The target is a polyketide cyclase from Flavobacteriales, or possibly one domain of it.

Target sequence: MMLKIISDKISIRSNALDCLEYLSNLNNYKNLFPLEKINNWESSTEHCKFSIQNTYTLDIKKQGLESNSIYLVSAEKSPFRFKIKVEIHEKDSLNCIAQITCDANVNPILKVLVGKPLNELFNYMANNIEKAILLE

Starting minibinder: DEEEEEEKRERREEAKEVLKAAKEVLKELKKKQNSDEIKKLIEMLEELIEEFAEAIMDGDDEKIVSLLFLFFFLFLFINALQNQ

Predicted structure:
Amino acid sequence: MMLKIISDKISIRSNALDCLEYLSNLNNYKNLFPLEKINNWESSTEHCKFSIQNTYTLDIKKQGLESNSIYLVSAEKSPFRFKIKVEIHEKDSLNCIAQITCDANVNPILKVLVGKPLNELFNYMANNIEKAILLE
Amino acid sequence: DEEEEEEKRERREEAKEVLKAAKEVLKELKKKQNSDEIKKLIEMLEELIEEFAEAIMDGDDEKIVSLLFLFFFLFLFINALQNQ
């Protein structure tokens, strides 16, 4: 039914608590995505919704939190069902290790094709988290 | 530095594989050109493939990342449509 897409583990130059706190507020996700291709952003601490190419809407809500994880799920306006788990683990007092797991209804061939773009997107987001926390 | 240059090389290699995949997806969509929604996807994918190929050729890493973001969601969206 749903296949699991798992990113590479990446290092973020931020302590784990700050990173978790930043990612727990869905208003902050606007700062993490490549904005050139995103339109009609709407968000709150628990929810974000935006359009891609003014055509495809993604609607994401926070499902829950654990000590080291943020759980996100597709909300009402998303065209398909997905679940996202963001894991953040302390590496040392100044660095953390992060990994994203996405469960979505994809066939096995597409699973192979989406993994590489996911890693590139995740690296882009990690760099933006570092910049955002530094400026605060 | 050496780490930054390696990251750029890896990104471009991954981008070339995604470009190849996008062209194959486009080819399959053209075989099933049976709805207005699929026709819109074909037109959008054709435009994005051209833009992506140019970004790869030009070494425009910021545009490559933006287009990888789009292709990630487009592949998921196309999969969802085929399962309806």
């Amino acid at each position: 039914m749903m296949l699991k897409i798992i990113s590479d583990k990446i290092s973020i130059r931020s302590n784990a608590l700050d990173c978790l706190e930043y990612l727990s507020n869905l208003n902050n996700y606007k700062n993490l995505f490549p904005l050139e291709k995103i339109n009609n952003w709407e968000s709150s601490t628990e929810h974000c919704k935006f359009s891609i190419q003014n055509t495809y809407t993604l609607d994401i809500k926070k499902q829950g939190l654990e000590s080291n994880s943020i759980y996100l799920v597709s909300a009402e306006k998303s065209p398909f069902r997905f679940k996202i788990k963001v894991e953040i683990h302390e590496k040392d007092s100044l660095n953390c290790i992060a990994q994203i797991t996405c469960d979505a209804n994809v066939n096995p061939i597409l699973k192979v094709l989406v993994g590489k773009p996911l890693n590139e997107l995740f690296n882009y987001m990690a760099n933006n988290i570092e910049k955002a926390i530094l400026l605060e | 530095d050496e780490e930054e240059e390696e990251e750029k090389r890896e990104r471009r290699e991954e981008a070339k594989e995604v470009l190849k995949a996008a062209k194959e997806v486009l080819k399959e969509l053209k075989k099933k050109q049976n709805s207005d929604e699929i026709k819109k996807l074909i037109e959008m994918l054709e435009e994005l493939i051209e833009e992506f190929a140019e970004a790869i050729m030009d070494g425009d890493d910021e545009k490559i990342v933006s287009l990888l973001f789009l292709f990630f969601f487009l592949f998921l969206f196309i999969n969802a449509l085929q399962n309806q």

Every structure and effect described here comes from a computed prediction of the interface, and none is measured.

Round 1. What does L to Y at position 68, in the binder's third helix, do?

Result: Predicted binding is about the same, and leucine stays. Tyrosine keeps leucine's contacts with target P117 and E120 and also reaches K116, to no evident benefit.

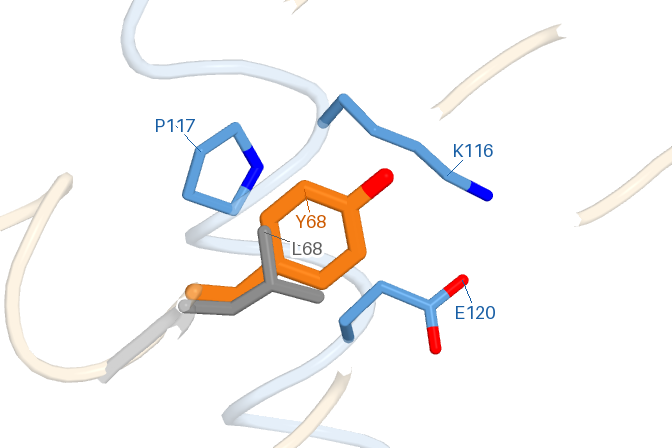
L to Y at position 68 beside target K116, P117 and E120, with the old side chain gray, the new one orange and target residues blue. Each close-up shows one of several predicted models, with close polar atoms joined by dashes; only those that persist from model to model count as bonds in the text.

Round 2. What about A to G at position 21, in the first helix, with A to L at position 80, in the third?

Result: The pair weakens predicted binding and is dropped. The alanines touch target L113 and F80, respectively, while the variant cannot be placed reliably. Glycine may loosen its helix, or leucine may crowd F80.

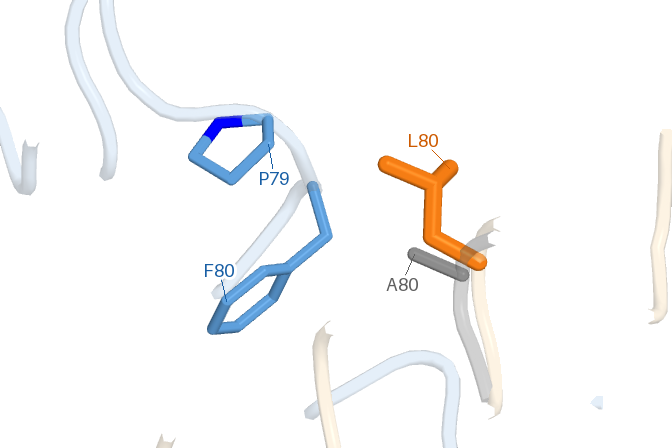
A to L at position 80, with target P79 and F80.

Round 3. How does V to A at position 18, in the first helix, fare?

Result: Predicted binding is weaker, so valine remains. It rests against target P117, which alanine may be too short to cover, though the variant's placement is uncertain.

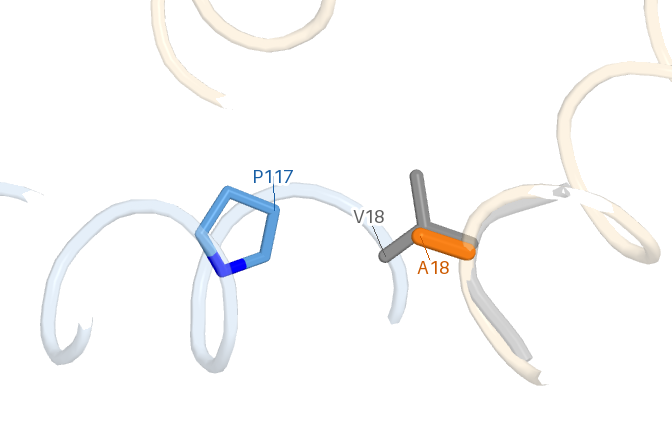
V to A at position 18, with target P117.

Round 4. What follows from E to D at position 17 with F to G at position 77?

Result: Predicted binding weakens, and neither swap is kept. Binder E17 forms a salt bridge with target K116, and binder F77 lies against target Y56 and P79. No dependable arrangement emerges, and either the shorter acid or the missing ring could be responsible.

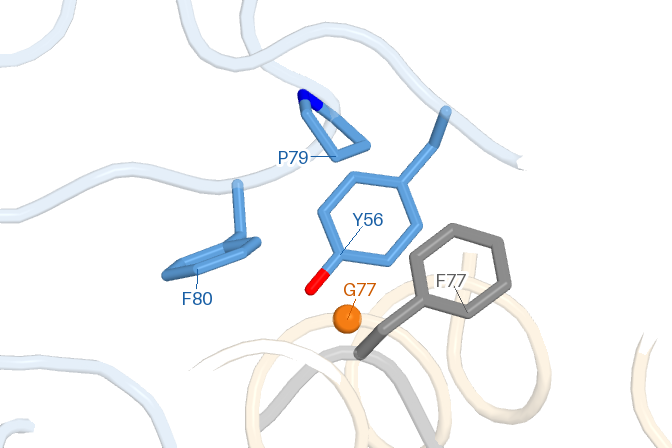
F to G at position 77, with target Y56, P79 and F80.

Round 5. What happens with E to A at position 14, in the first helix?

Result: Predicted binding is stronger, and this becomes the working design. The glutamate touches target K116 but sits near the negative E120. Alanine keeps the K116 contact and adds P117. Relief of charge repulsion probably helps, even though binder E17 loses its salt bridge.

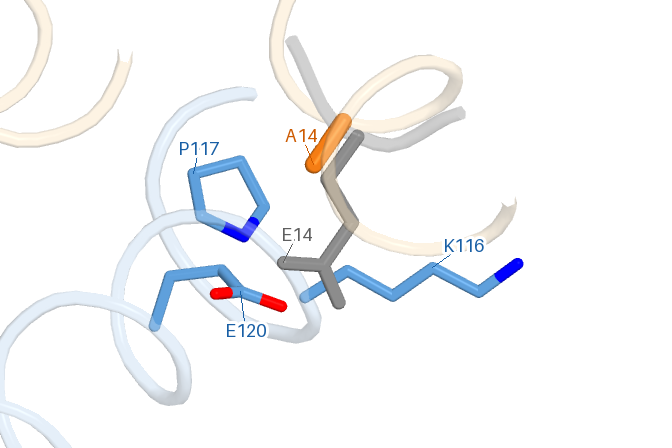
E to A at position 14, with target K116, P117 and E120.

Round 6. How does the third helix take F to V at position 69?

Result: The swap gives weaker predicted binding and is discarded. Phenylalanine nestles among target F33, P34 and I38. Valine keeps P34 and meets L121 but loses F33 and I38, suggesting it underfills this hydrophobic pocket.

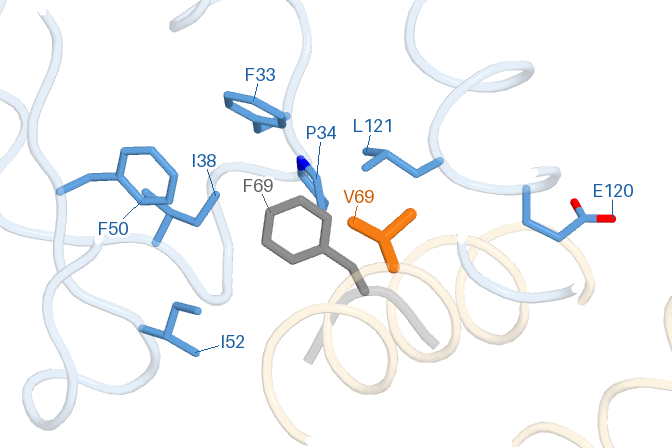
F to V at position 69, with target residues including F33, P34, I38 and L121.

Round 7. What does A to V at position 80 do?

Result: Predicted binding is weaker, so alanine stays. Both side chains touch target F80, leaving the cause unclear. Space may be tight, which would also fit round 2, and valine is less comfortable in a helix.

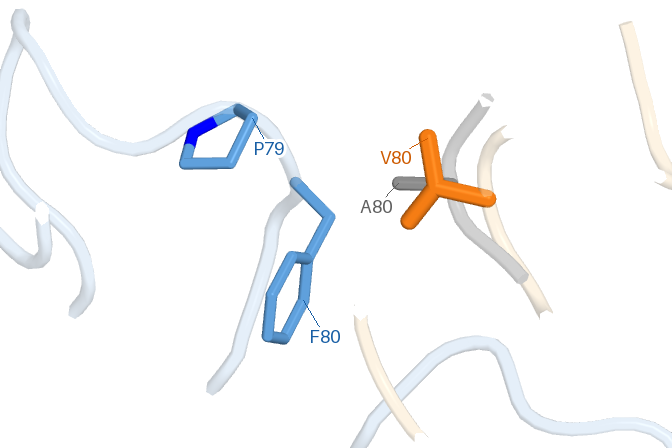
A to V at position 80, with target P79 and F80.

Round 8. And V to I at position 18?

Result: Valine is retained, as isoleucine weakens predicted binding. Valine now touches target L113 and P117, while the variant has no reliable placement. Since alanine also loses here, the site seems selective for size.

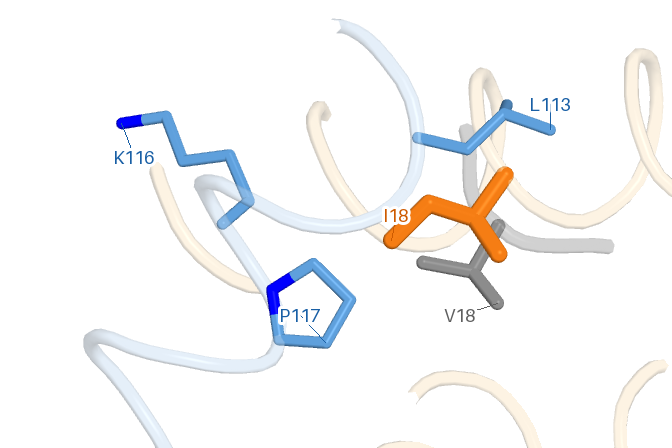
V to I at position 18, with target L113, K116 and P117.

Round 9. What comes of L to R at position 41, in the second helix?

Result: Predicted binding is much weaker, and the swap is dropped. Leucine leans on the ring of target Y56. A long, charged arginine may disrupt that contact or the binder's own packing, but the model is too uncertain to say.

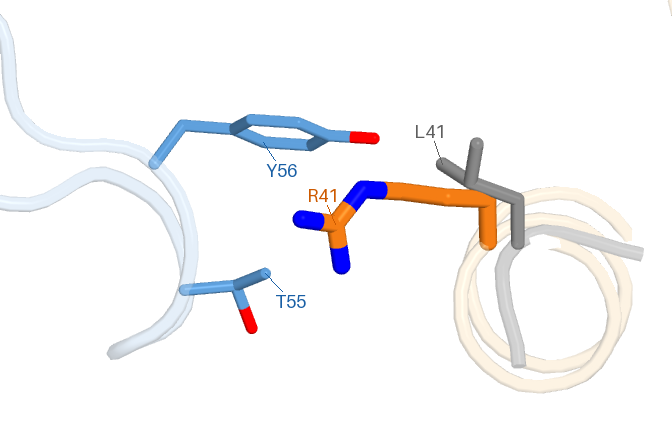
L to R at position 41, with target T55 and Y56.

Round 10. What about S to D at position 66 with L to E at position 70, both in the third helix?

Result: Together they weaken predicted binding and are set aside. The serine hydrogen-bonds to target E36, and the leucine touches target K37, I52 and Q53. The variant's position is unresolved, but aspartate could repel E36, and glutamate would put a charge against hydrophobic I52.

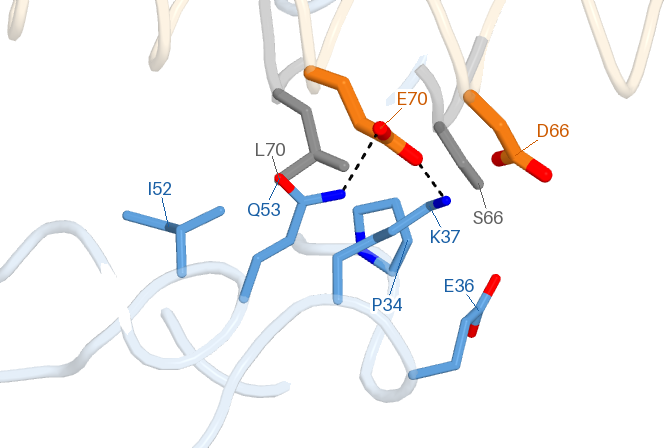
S to D at position 66 and L to E at position 70, with target P34, E36, K37, I52 and Q53.

Round 11. How do F to M at position 72 and F to Y at position 77 fare together?

Result: Predicted binding is much stronger, and both enter the working design. Methionine keeps target P117 and L118, giving up L113 and L121 for V114. Tyrosine keeps target Y56, P79 and F80 but leaves T57 and L58. Binder E17 also regains its salt bridge. Flexible methionine may fit the hydrophobic surface better, and tyrosine may suit a partly exposed edge, but neither can be credited alone.

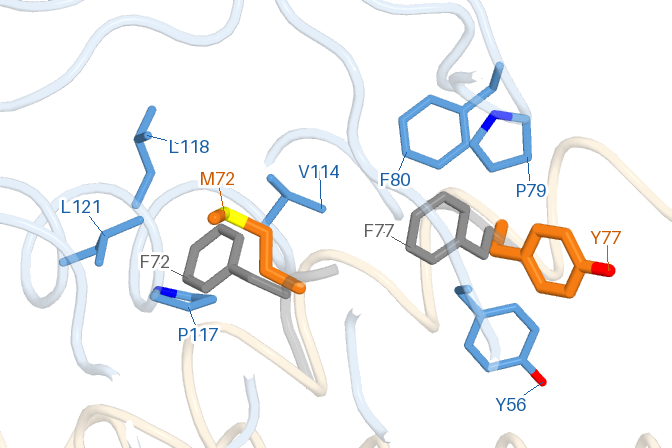
F to M at position 72 and F to Y at position 77, with target residues including Y56, P79, F80, V114, P117 and L118.

Round 12. What does L to I at position 76, in the third helix, bring?

Result: Leucine stays, because predicted binding is far weaker with isoleucine. Both touch target F80 and V114, and isoleucine adds V106, so these contacts do not explain the loss. Branching close to the backbone may shift the helix.

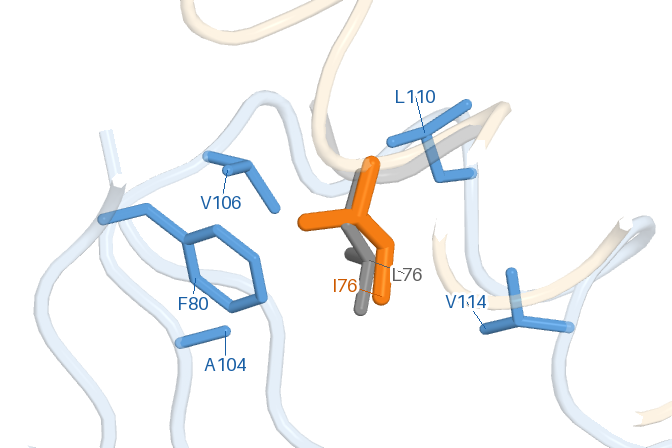
L to I at position 76, with target residues including F80, V106 and V114.

Round 13. What does L to Y at position 68 do in the current working design?

Result: Predicted binding is much weaker, and the swap is left out. Tyrosine touches target P117 and E120 just as leucine does, but binder R11 loses its salt bridge to E120. Given the neutral outcome in round 1, tolerance for the ring appears to depend on the surrounding residues.

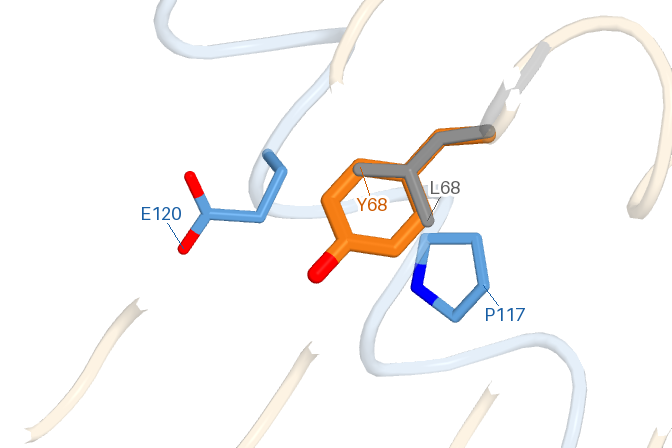
L to Y at position 68, with target P117 and E120.

Round 14. What follows from E to D at position 17 with F to G at position 69?

Result: The pair makes predicted binding far weaker and is discarded. Binder E17 pairs with target K116, while binder F69 contacts target F33, P34, I38, F50, L58 and L121. The variant cannot be positioned with confidence. An emptied pocket would agree with round 6, though aspartate may contribute.

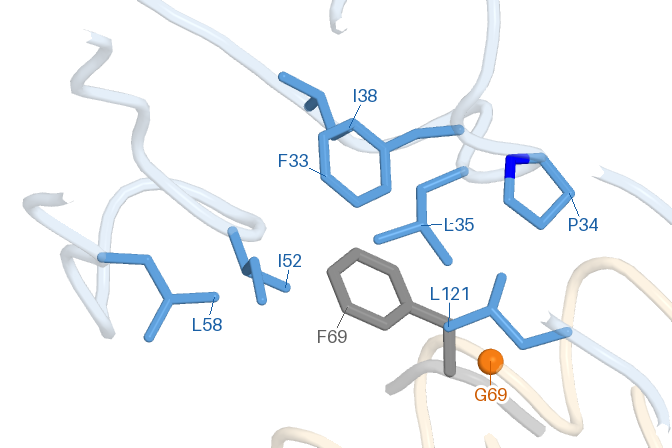
F to G at position 69, with target residues including F33, P34, I38, L58 and L121.

Round 15. How does the second helix take L to N at position 48?

Result: Predicted binding strengthens, and asparagine joins the working design. Leucine only grazes target K37 and Q53, whereas asparagine hydrogen-bonds to both, so an amide seems better matched to this polar patch. Binder E37, K40 and L41 also gain contact with target Y56.

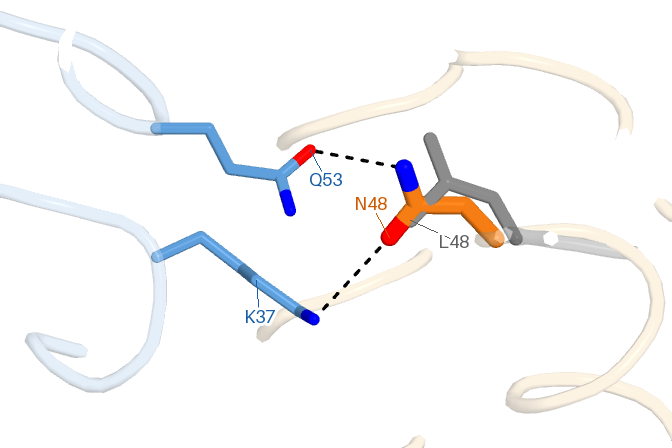
L to N at position 48, with target K37 and Q53.

Round 16. What about L to Y at position 68 with M to F at position 72?

Result: Predicted binding is weaker, and neither is adopted. Tyrosine keeps target P117 and E120, but phenylalanine leaves methionine's partners V114, P117 and L118 for I5, L110 and L113. Binder R11 and E17 lose their salt bridges, while binder E10 gains one to K116. The rings may together displace the interface.

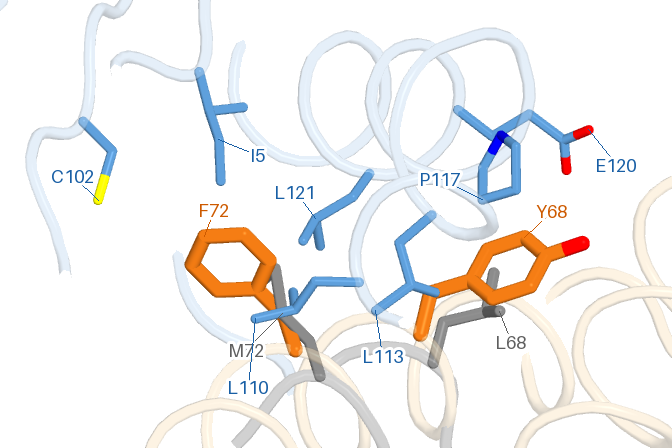
L to Y at position 68 and M to F at position 72, with target residues including I5, L110, L113, P117 and E120.

Round 17. What happens with F to A at position 71, in the third helix?

Result: Predicted binding is much weaker, so phenylalanine remains. Neither side chain touches the target consistently, yet binder K40 loses target T55 and Y56, and binder N48 loses its hydrogen bond to K37. The ring may brace the binder's helices from within.

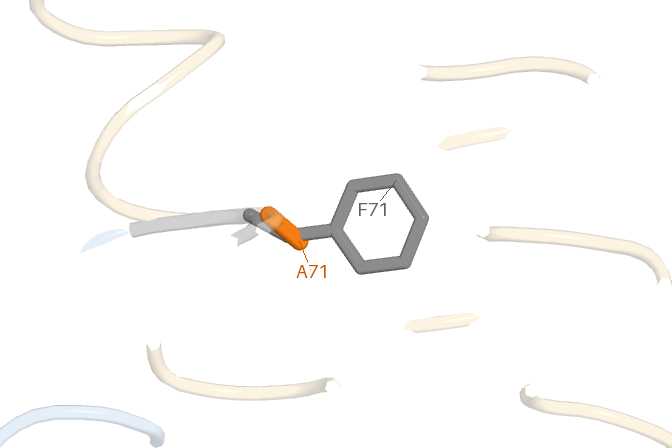
F to A at position 71, with no target residue near enough to draw.

Round 18. And I to L at position 78, in the same helix?

Result: Predicted binding hardly changes, and isoleucine stays. Neither residue makes lasting contact with the target, and their similar size and hydrophobicity probably let either serve.

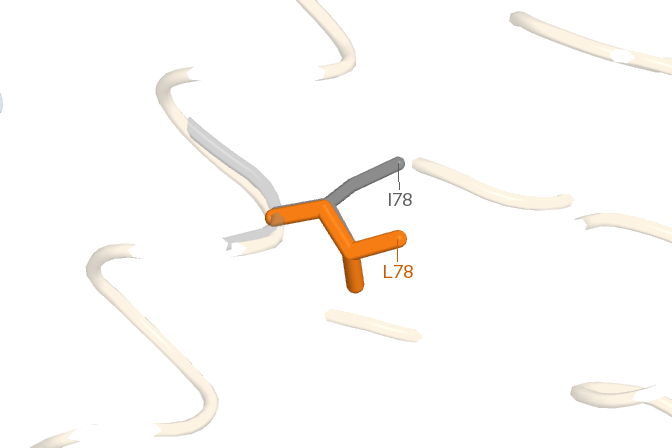
I to L at position 78, with no target residue close enough to show.

The best design overall comes from round 15. It carries E to A at position 14, L to N at position 48, F to M at position 72 and F to Y at position 77. Its modelled interface is confident, and its predicted binding is much stronger than at the start.

Final sequence: DEEEEEEKRERREAAKEVLKAAKEVLKELKKKQNSDEIKKLIEMLEENIEEFAEAIMDGDDEKIVSLLFLFMFLFLYINALQNQ

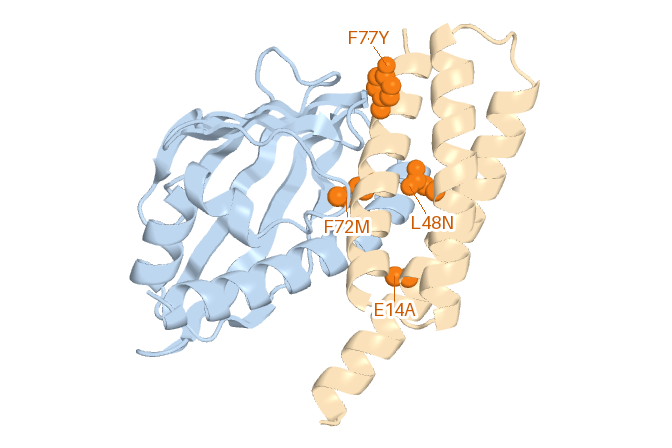
The final complex, with the target pale blue, the binder pale orange and the changed side chains as orange spheres.

Against this target, the predictions favor a hydrophobic third helix with closely matched shapes. That means a large ring at binder position 69 for the pocket around target F33 and I38, leucine at 68 and 76, and small alanine at 80. Methionine at 72, facing target V114 and L118, and tyrosine at 77, facing Y56, P79 and F80, are favored as a pair. Binder F71 appears to support this face indirectly.

Around that core, they favor binder A14 near target E120, V18 against P117, L41 against Y56, and N48 hydrogen-bonding to K37 and Q53. The best design also holds salt bridges from binder R11 to target E120 and from binder E17 to target K116. The predictions argue against an acid at 14, arginine at 41, acids at 66 and 70 together, resizing 18, shrinking 69 or 71, isoleucine at 76, and extra bulk at 68 or 80.